Scientist: Which surface of this bacterial nucleotidyltransferase does the nanobody cover? Both chains are numbered sequentially, so the nanobody follows no antibody numbering scheme.

Target: MKLDLSSFERALAALDRGLVRAAGAPGDEELRDACIQRFEFTFELAWKMLKRRLESDLPNPQEVDTMSYRGLIRTGAEQGLIDNVSAWFVYRDKRNLTSHTYDAAKAQEVFGVLADFARDARTLLQRLTQRGASDA

Starting binder: QVQLVESGGGLVQAGGSLRLSCAASGFSSSGYVTAWYRQAPGKEREWVAAIGNDGSDTKYADSVKGRFTISRDNAKNTVYLQMNSLKPEDTAVYYCYVTTHNQYWGQGTQVTVSA

The predicted pose of the binder on its target:
Amino acid sequence: MKLDLSSFERALAALDRGLVRAAGAPGDEELRDACIQRFEFTFELAWKMLKRRLESDLPNPQEVDTMSYRGLIRTGAEQGLIDNVSAWFVYRDKRNLTSHTYDAAKAQEVFGVLADFARDARTLLQRLTQRGASDA
Amino acid sequence: QVQLVESGGGLVQAGGSLRLSCAASGFSSSGYVTAWYRQAPGKEREWVAAIGNDGSDTKYADSVKGRFTISRDNAKNTVYLQMNSLKPEDTAVYYCYVTTHNQYWGQGTQVTVSA
Repeated sequence: MKLDLSSFERALAALDRGLVRAAGAPGDEELRDACIQRFEFTFELAWKMLKRRLESDLPNPQEVDTMSYRGLIRTGAEQGLIDNVSAWFVYRDKRNLTSHTYDAAKAQEVFGVLADFARDARTLLQRLTQRGASDA
Repeated sequence: QVQLVESGGGLVQAGGSLRLSCAASGFSSSGYVTAWYRQAPGKEREWVAAIGNDGSDTKYADSVKGRFTISRDNAKNTVYLQMNSLKPEDTAVYYCYVTTHNQYWGQGTQVTVSA
């Protein structure tokens, strides 16, 4: 089964462009907030695509379907899709903070992980793409 | 722990070229969004160029567009700034900049362009 990664790829590309712009404008709160919003979308797409890949690859898709986020990330690591489990737990914690980023300190806390997240999400996208190529 | 080390600065005549390097160490992995800034004597530090973590996204200040090229080699965790057609106005200390949960600056490398 071929997994459609196009939304994940587009969201990640938009996040990457935002981070490049923000690197040229430190302290621009509007650029920071735009990057946080793009992180929200990209994070949601990343773990959903991981979940769908695991449902396709593993013998019991119903077991994957009921996994917690932490279970999903650990299983992704067992399958060679995720390298750093603890980082992906941090990304979820920061995703949960995004409803509080009207507070500048919280916004900066979330923003501070976005470059790391974008890199790890790119690795995941590449691995998901490679697994999709073998589906042929 | 985290270090950014710039190199490649020097004295060059107008119209000449230099290539700056920014070597990064102490980050958890390769491929960080990186920018070059510069500061001329008596002026504010100004942005020059930025590159995304995989090198596919780049952006330049208007004053250097078409003359400077930013690139990266993630195997070496190094970002480059190729500076062509240099002008005396490009004379400055050039700084490498990475932002993650903190802001990291290198020590700077001097570029001097003589008329």

Colleague: It covers two neighbouring helices. One carries target residues D16, V20 and A23 and leads into a loop at P26; the other carries F111, A115 and R119. The binder's Y37 and Y97 sit by the loop, and its S29 hydrogen-bonds to target R119. All the structures and outcomes here are computed predictions, untested by experiment.

Scientist: Should Y32D, in CDR1, be avoided?

Colleague: Yes, predicted binding drops. The binder's tyrosine only grazes target A115 and D116, yet with aspartate there is no reliable docked arrangement. A negative charge near target D116 may be unwelcome. The starting design remains the incumbent, our best so far.

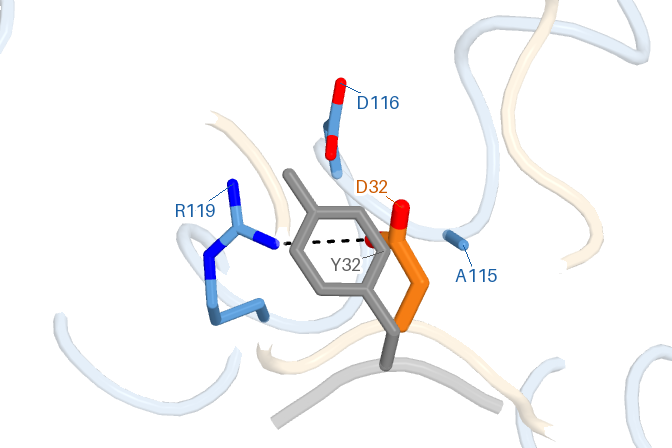
Y32D is shown by target A115, D116 and R119, with the old side chain gray, the new one orange and target residues blue. Throughout, dashed lines are the polar contacts of just the one model drawn; the text goes by what most predictions agree on, which may be fewer bonds.

Scientist: Does binding rise after D57T, in CDR2?

Colleague: Yes, it is predicted to rise. The binder's aspartate sits close to another negative charge, target D16, whereas threonine rests against target R17 and V20. It probably relieves repulsion while offering a methyl group for packing. D57T joins the incumbent.

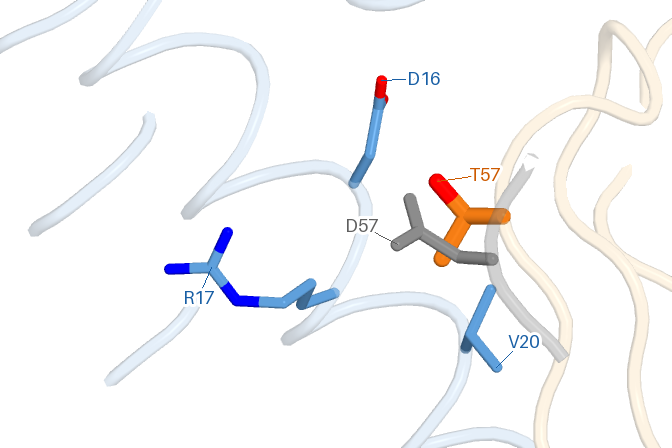
D57T is shown with target D16, R17 and V20.

Scientist: If you tried T99N in CDR3, what would you anticipate?

Colleague: A decline in predicted binding. Threonine brushes target F111, while asparagine brushes target A115. The binder's Y32 and N53 gain contacts, but its Y37 stops packing against target P26, and its Y97 against target A23. An amide may suit this nonpolar patch poorly. The incumbent stands.

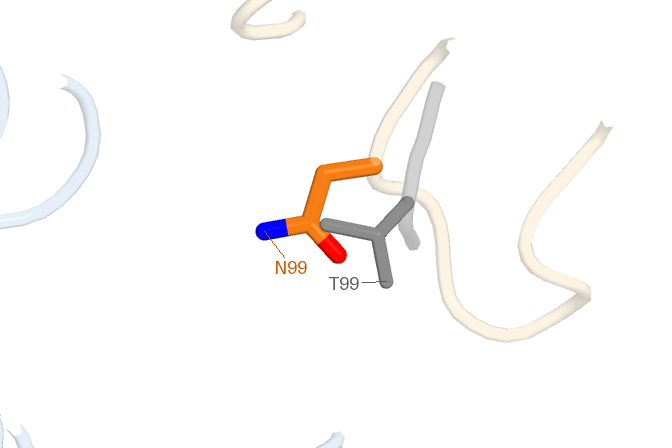
T99N is shown with the old binder laid onto the new pose.

Scientist: What's the likely effect of G52N, in CDR2?

Colleague: A gain in modelled binding, so it is carried forward. Glycine lightly touches target V20, and asparagine adds an equally faint touch on target D16. These contacts are too slight to explain the gain.

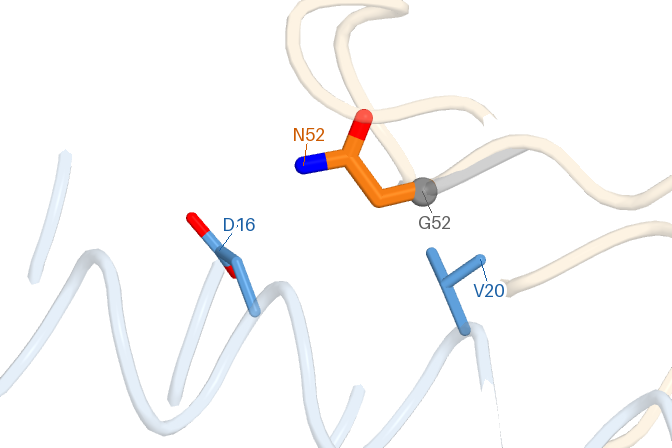
G52N is shown with target D16 and V20.

Scientist: Is binding gained or reduced with S29D/G31V/I51Q, across CDR1 and CDR2?

Colleague: Sharply reduced, in the prediction. Binder position 29 trades its hydrogen bond to target R119 for packing and a salt bridge, but puts a negative charge near target D120. Valine at 31 loses glycine's light contacts with target A115, D116 and R119, while position 51 still skims target V20. The binder's Y32 picks up contacts, and its N53 leaves target R119. No single mutation can be blamed, but a new salt bridge evidently guarantees nothing. None is kept.

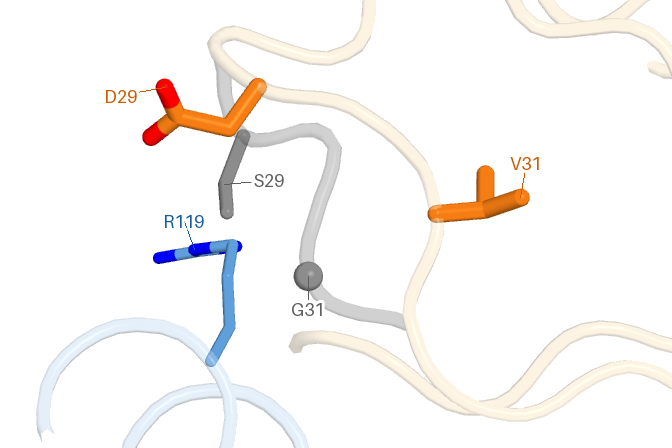
S29D/G31V is shown by target R119, with the old binder laid onto the new pose.

Scientist: After Y97W, in CDR3, does the binder hold the target more or less avidly?

Colleague: Far less avidly, the prediction suggests. Tyrosine lies against target A23 and P26; with tryptophan, the binder has no convincing placement. The larger ring may not fit where the helix meets the loop. The incumbent keeps Y97.

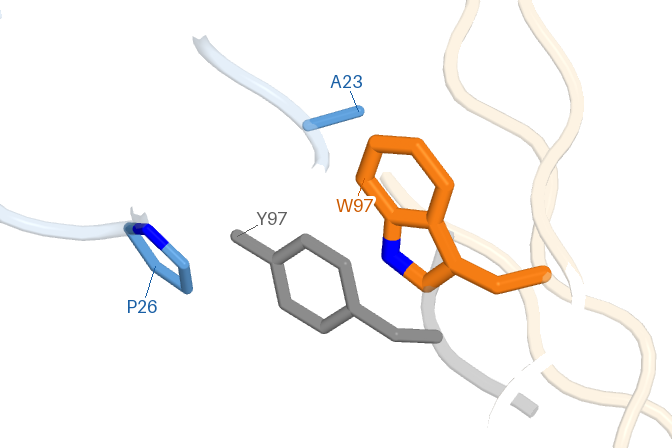
Y97W is shown with target A23 and P26.

Scientist: Should S29G/G31S/Y97R be avoided?

Colleague: Yes, computed binding drops steeply, and the docking becomes uncertain. The binder gives up both the serine hydroxyl that bonds to target R119 and the ring against target A23 and P26, and adds a polar group near target A115. Any of these could contribute. The incumbent is unchanged.

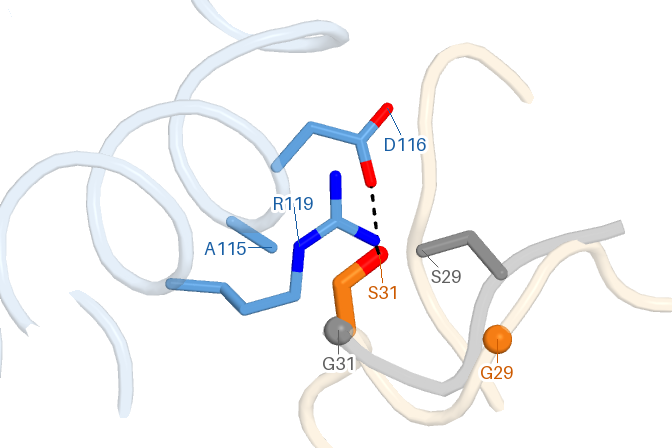
S29G/G31S is shown with target A115, D116 and R119.

Scientist: Can you determine whether binding rises after A50Y/Q103N?

Colleague: It is predicted to fall a long way, with no dependable bound structure. In the incumbent, A50 in CDR2 just reaches target V20 and A23, while Q103 in CDR3 makes no consistent contact. Crowding by tyrosine is plausible, though the pair doesn't isolate it. Both are dropped.

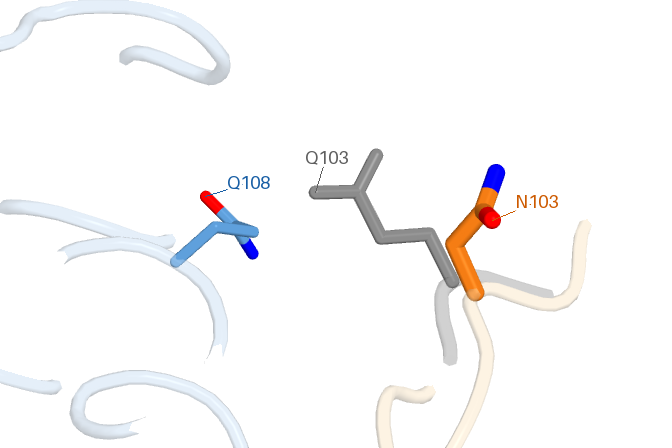
Q103N is shown by target Q108, with the candidate laid onto the earlier design's pose.

Scientist: What would you anticipate from T100F, in CDR3?

Colleague: Weaker predicted binding. Threonine grazes target G112, and phenylalanine manages only glancing contact with target G112 and D116. Meanwhile, the binder's N53 loses its packing against target R119. The ring seems to find no pocket to fill, and the incumbent stays.

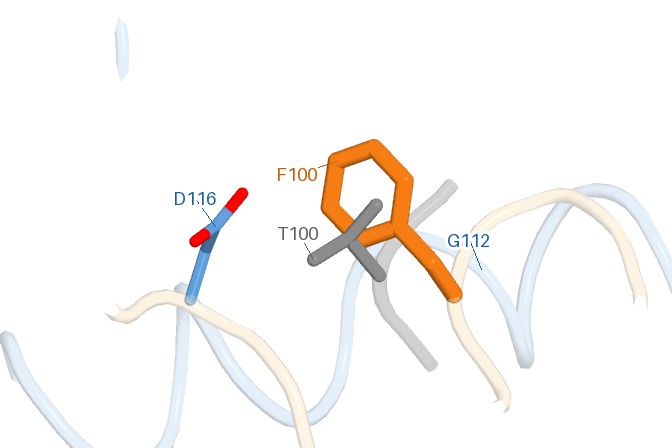
T100F is shown with target G112 and D116.

Scientist: What's the likely effect of N53V/T100A/H101K, across CDR2 and CDR3?

Colleague: A predicted gain. Where the binder's N53 leans on target R119 alone, valine meets A115, A118 and R119, and a compact nonpolar group should suit those alanines. Binder position 100 still skims target G112, while position 101 exchanges packing on that glycine for a hydrogen bond between backbones. The binder's N52 also gains a hydrogen bond to target D16. The credit can't be divided, and all three enter the incumbent.

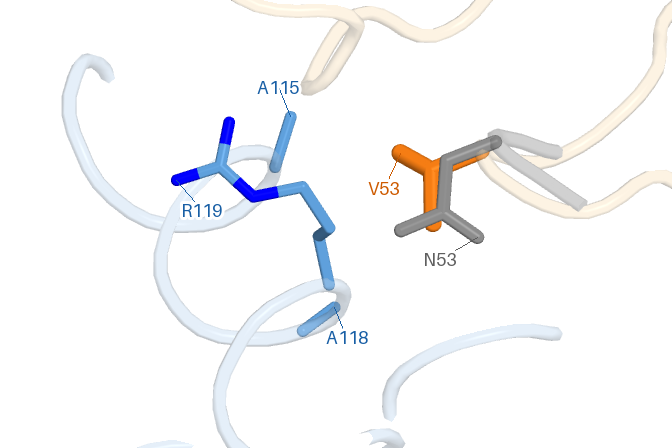
N53V is shown with target A115, A118 and R119.

Scientist: Is binding gained or reduced with S30K, in CDR1?

Colleague: Neither; predicted binding is about the same. Serine hardly reaches target R119. With lysine, backbone hydrogen bonds link binder position 30 to target D116 and R119, and binder G31 to target D116, but binder S29 loses its bond to target R119. The changes may cancel out. The incumbent keeps S30.

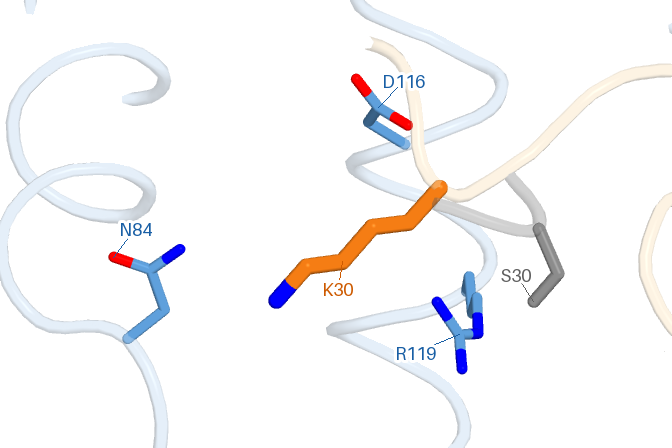
S30K is shown with target N84, D116 and R119.

Scientist: After T57R, does the binder attach more or less avidly?

Colleague: Less avidly, as modelled. Both side chains lie against target D16, R17 and V20, but arginine brings its positive charge close to target R17. The binder's T99 gains packing on target F111, while its A50 loses packing on target V20. With both an acid and a base nearby, position 57 seems to prefer a neutral residue. Threonine stays.

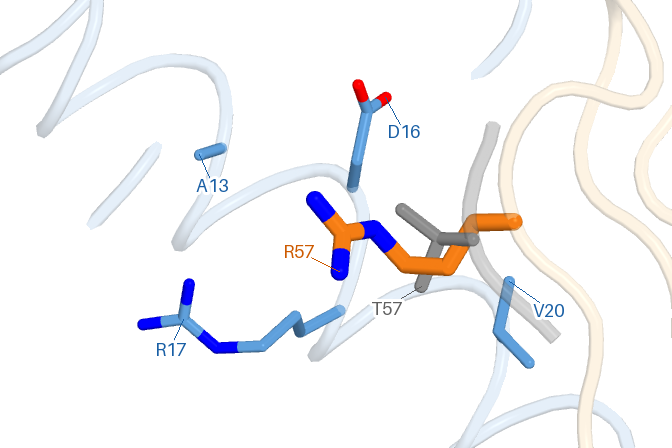
T57R is shown with target A13, D16, R17 and V20.

Scientist: Should N52D/D54P/K101N be avoided?

Colleague: Yes, expected binding drops heavily, and no trustworthy complex emerges. The incumbent's N52 hydrogen-bonds to target D16, its D54 forms a salt bridge with target R122 despite lying near D16, and its K101 has the backbone bond to target G112. Aspartate at 52 could repel target D16, while proline removes the bridge and may distort CDR2. Their separate effects are unknown, and none is retained.

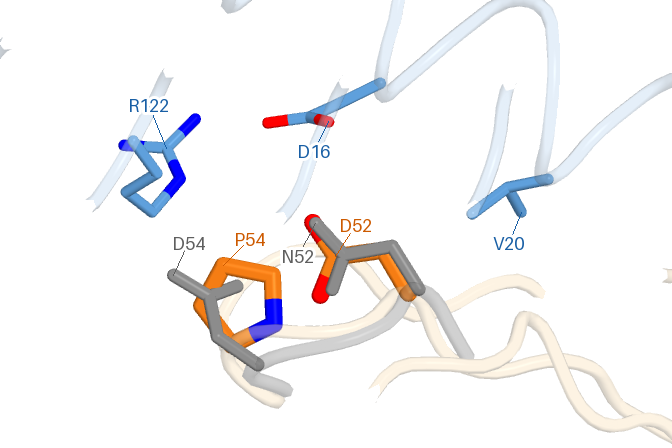
N52D/D54P is shown with target D16, V20 and R122.

Scientist: Does binding rise after G31A/T99I?

Colleague: Yes, the predicted rise is large. Light touches become packing at both positions. The binder's A31 settles against target A115 and R119, with a backbone hydrogen bond to target D116, and its I99 fits against target A22, A23 and F111. Nonpolar groups of the appropriate size probably fill gaps, although neither mutation is seen alone.

Elsewhere, binder S29 exchanges its bonds to target D116 and R119 for a backbone bond to R119. Binder K59 takes over from A50 against target V20, and binder Q103 hydrogen-bonds to target Q108. This candidate becomes the incumbent.

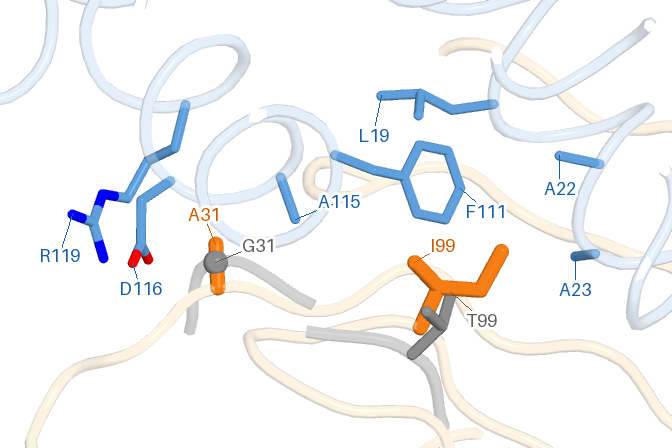
G31A/T99I is shown with target L19, A22, A23, F111, A115, D116 and R119.

Scientist: If you tried Y97R by itself, what would you anticipate?

Colleague: A steep decline in computed binding. Arginine only brushes target A23 and P26, where tyrosine packs. Binder K101 regains a backbone bond to target G112, but the binder's S29 and A31 lose their backbone bonds, and A31 its packing on target A115. A flexible, charged chain seems a poor substitute for the ring, with effects reaching CDR1. Y97 stays.

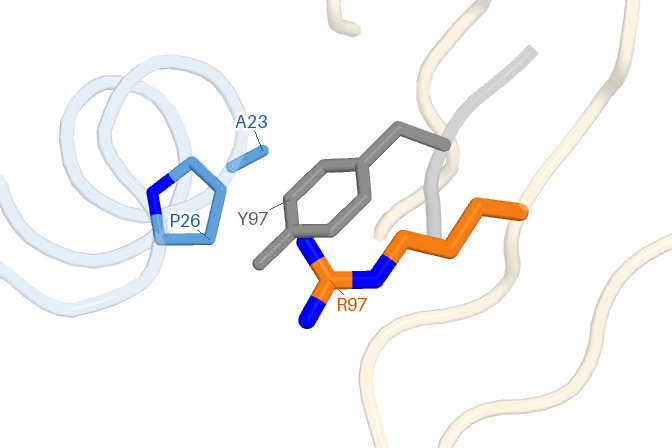
Y97R is shown with target A23 and P26.

Scientist: What's the likely effect of V53G?

Colleague: A large predicted loss. Valine covers target A115, A118 and R119, whereas glycine makes no lasting contact. Again the binder's S29 and A31 lose their backbone bonds, and A31 its packing on target A115. Valine may therefore help seat CDR1 as well as supplying its own contacts. The incumbent keeps it.

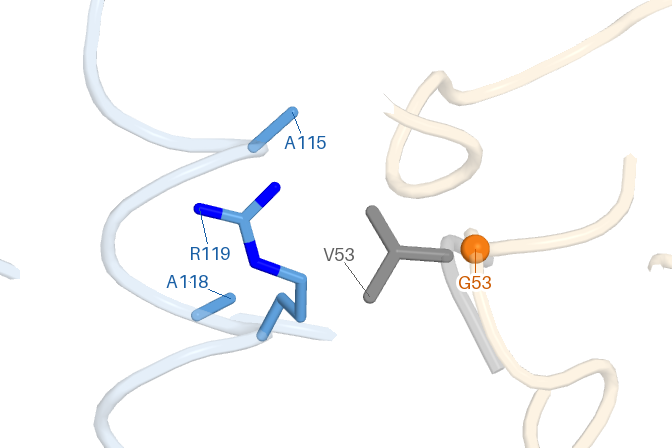
V53G is shown with target A115, A118 and R119.

Scientist: Which design comes out best overall?

Colleague: The one carrying G31A/G52N/N53V/D57T/T99I/T100A/H101K. It is predicted to bind far better than the start, and its interface is modelled with confidence.

Final binder: QVQLVESGGGLVQAGGSLRLSCAASGFSSSAYVTAWYRQAPGKEREWVAAINVDGSTTKYADSVKGRFTISRDNAKNTVYLQMNSLKPEDTAVYYCYVIAKNQYWGQGTQVTVSA

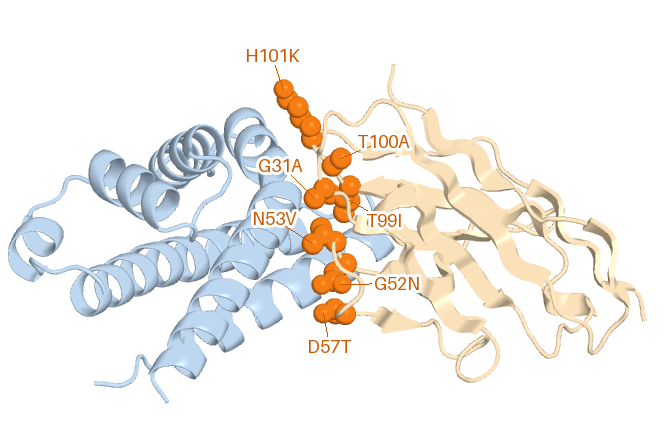
The whole final complex is shown with the target pale blue, the binder pale orange and side chains that differ from the start as orange spheres.

Scientist: So what does this target want from a binder?

Colleague: The predictions favor closely fitted nonpolar side chains across the two helices: the binder's A31 and V53 around target A115 and R119, and its I99 against target A22, A23 and F111. The evidence for A31 and I99 comes as a pair. By target A23 and P26, they favor tyrosine at binder position 97, with the framework's A35, Y37 and W47 covering the same end of the helix. Near target D16 and R17, they favor neutral polar residues, the binder's N52 and T57. Hydrogen bonds from binder S29 to target R119 and from binder Q103 to target Q108 round out the interface.

In the binder, they argue against either charge at 57, aspartate at 32, asparagine at 99, phenylalanine at 100 and, most strongly among single mutations, tryptophan or arginine at 97 and glycine at 53. On this surface, a close fit appears to count for more than added bulk or charge.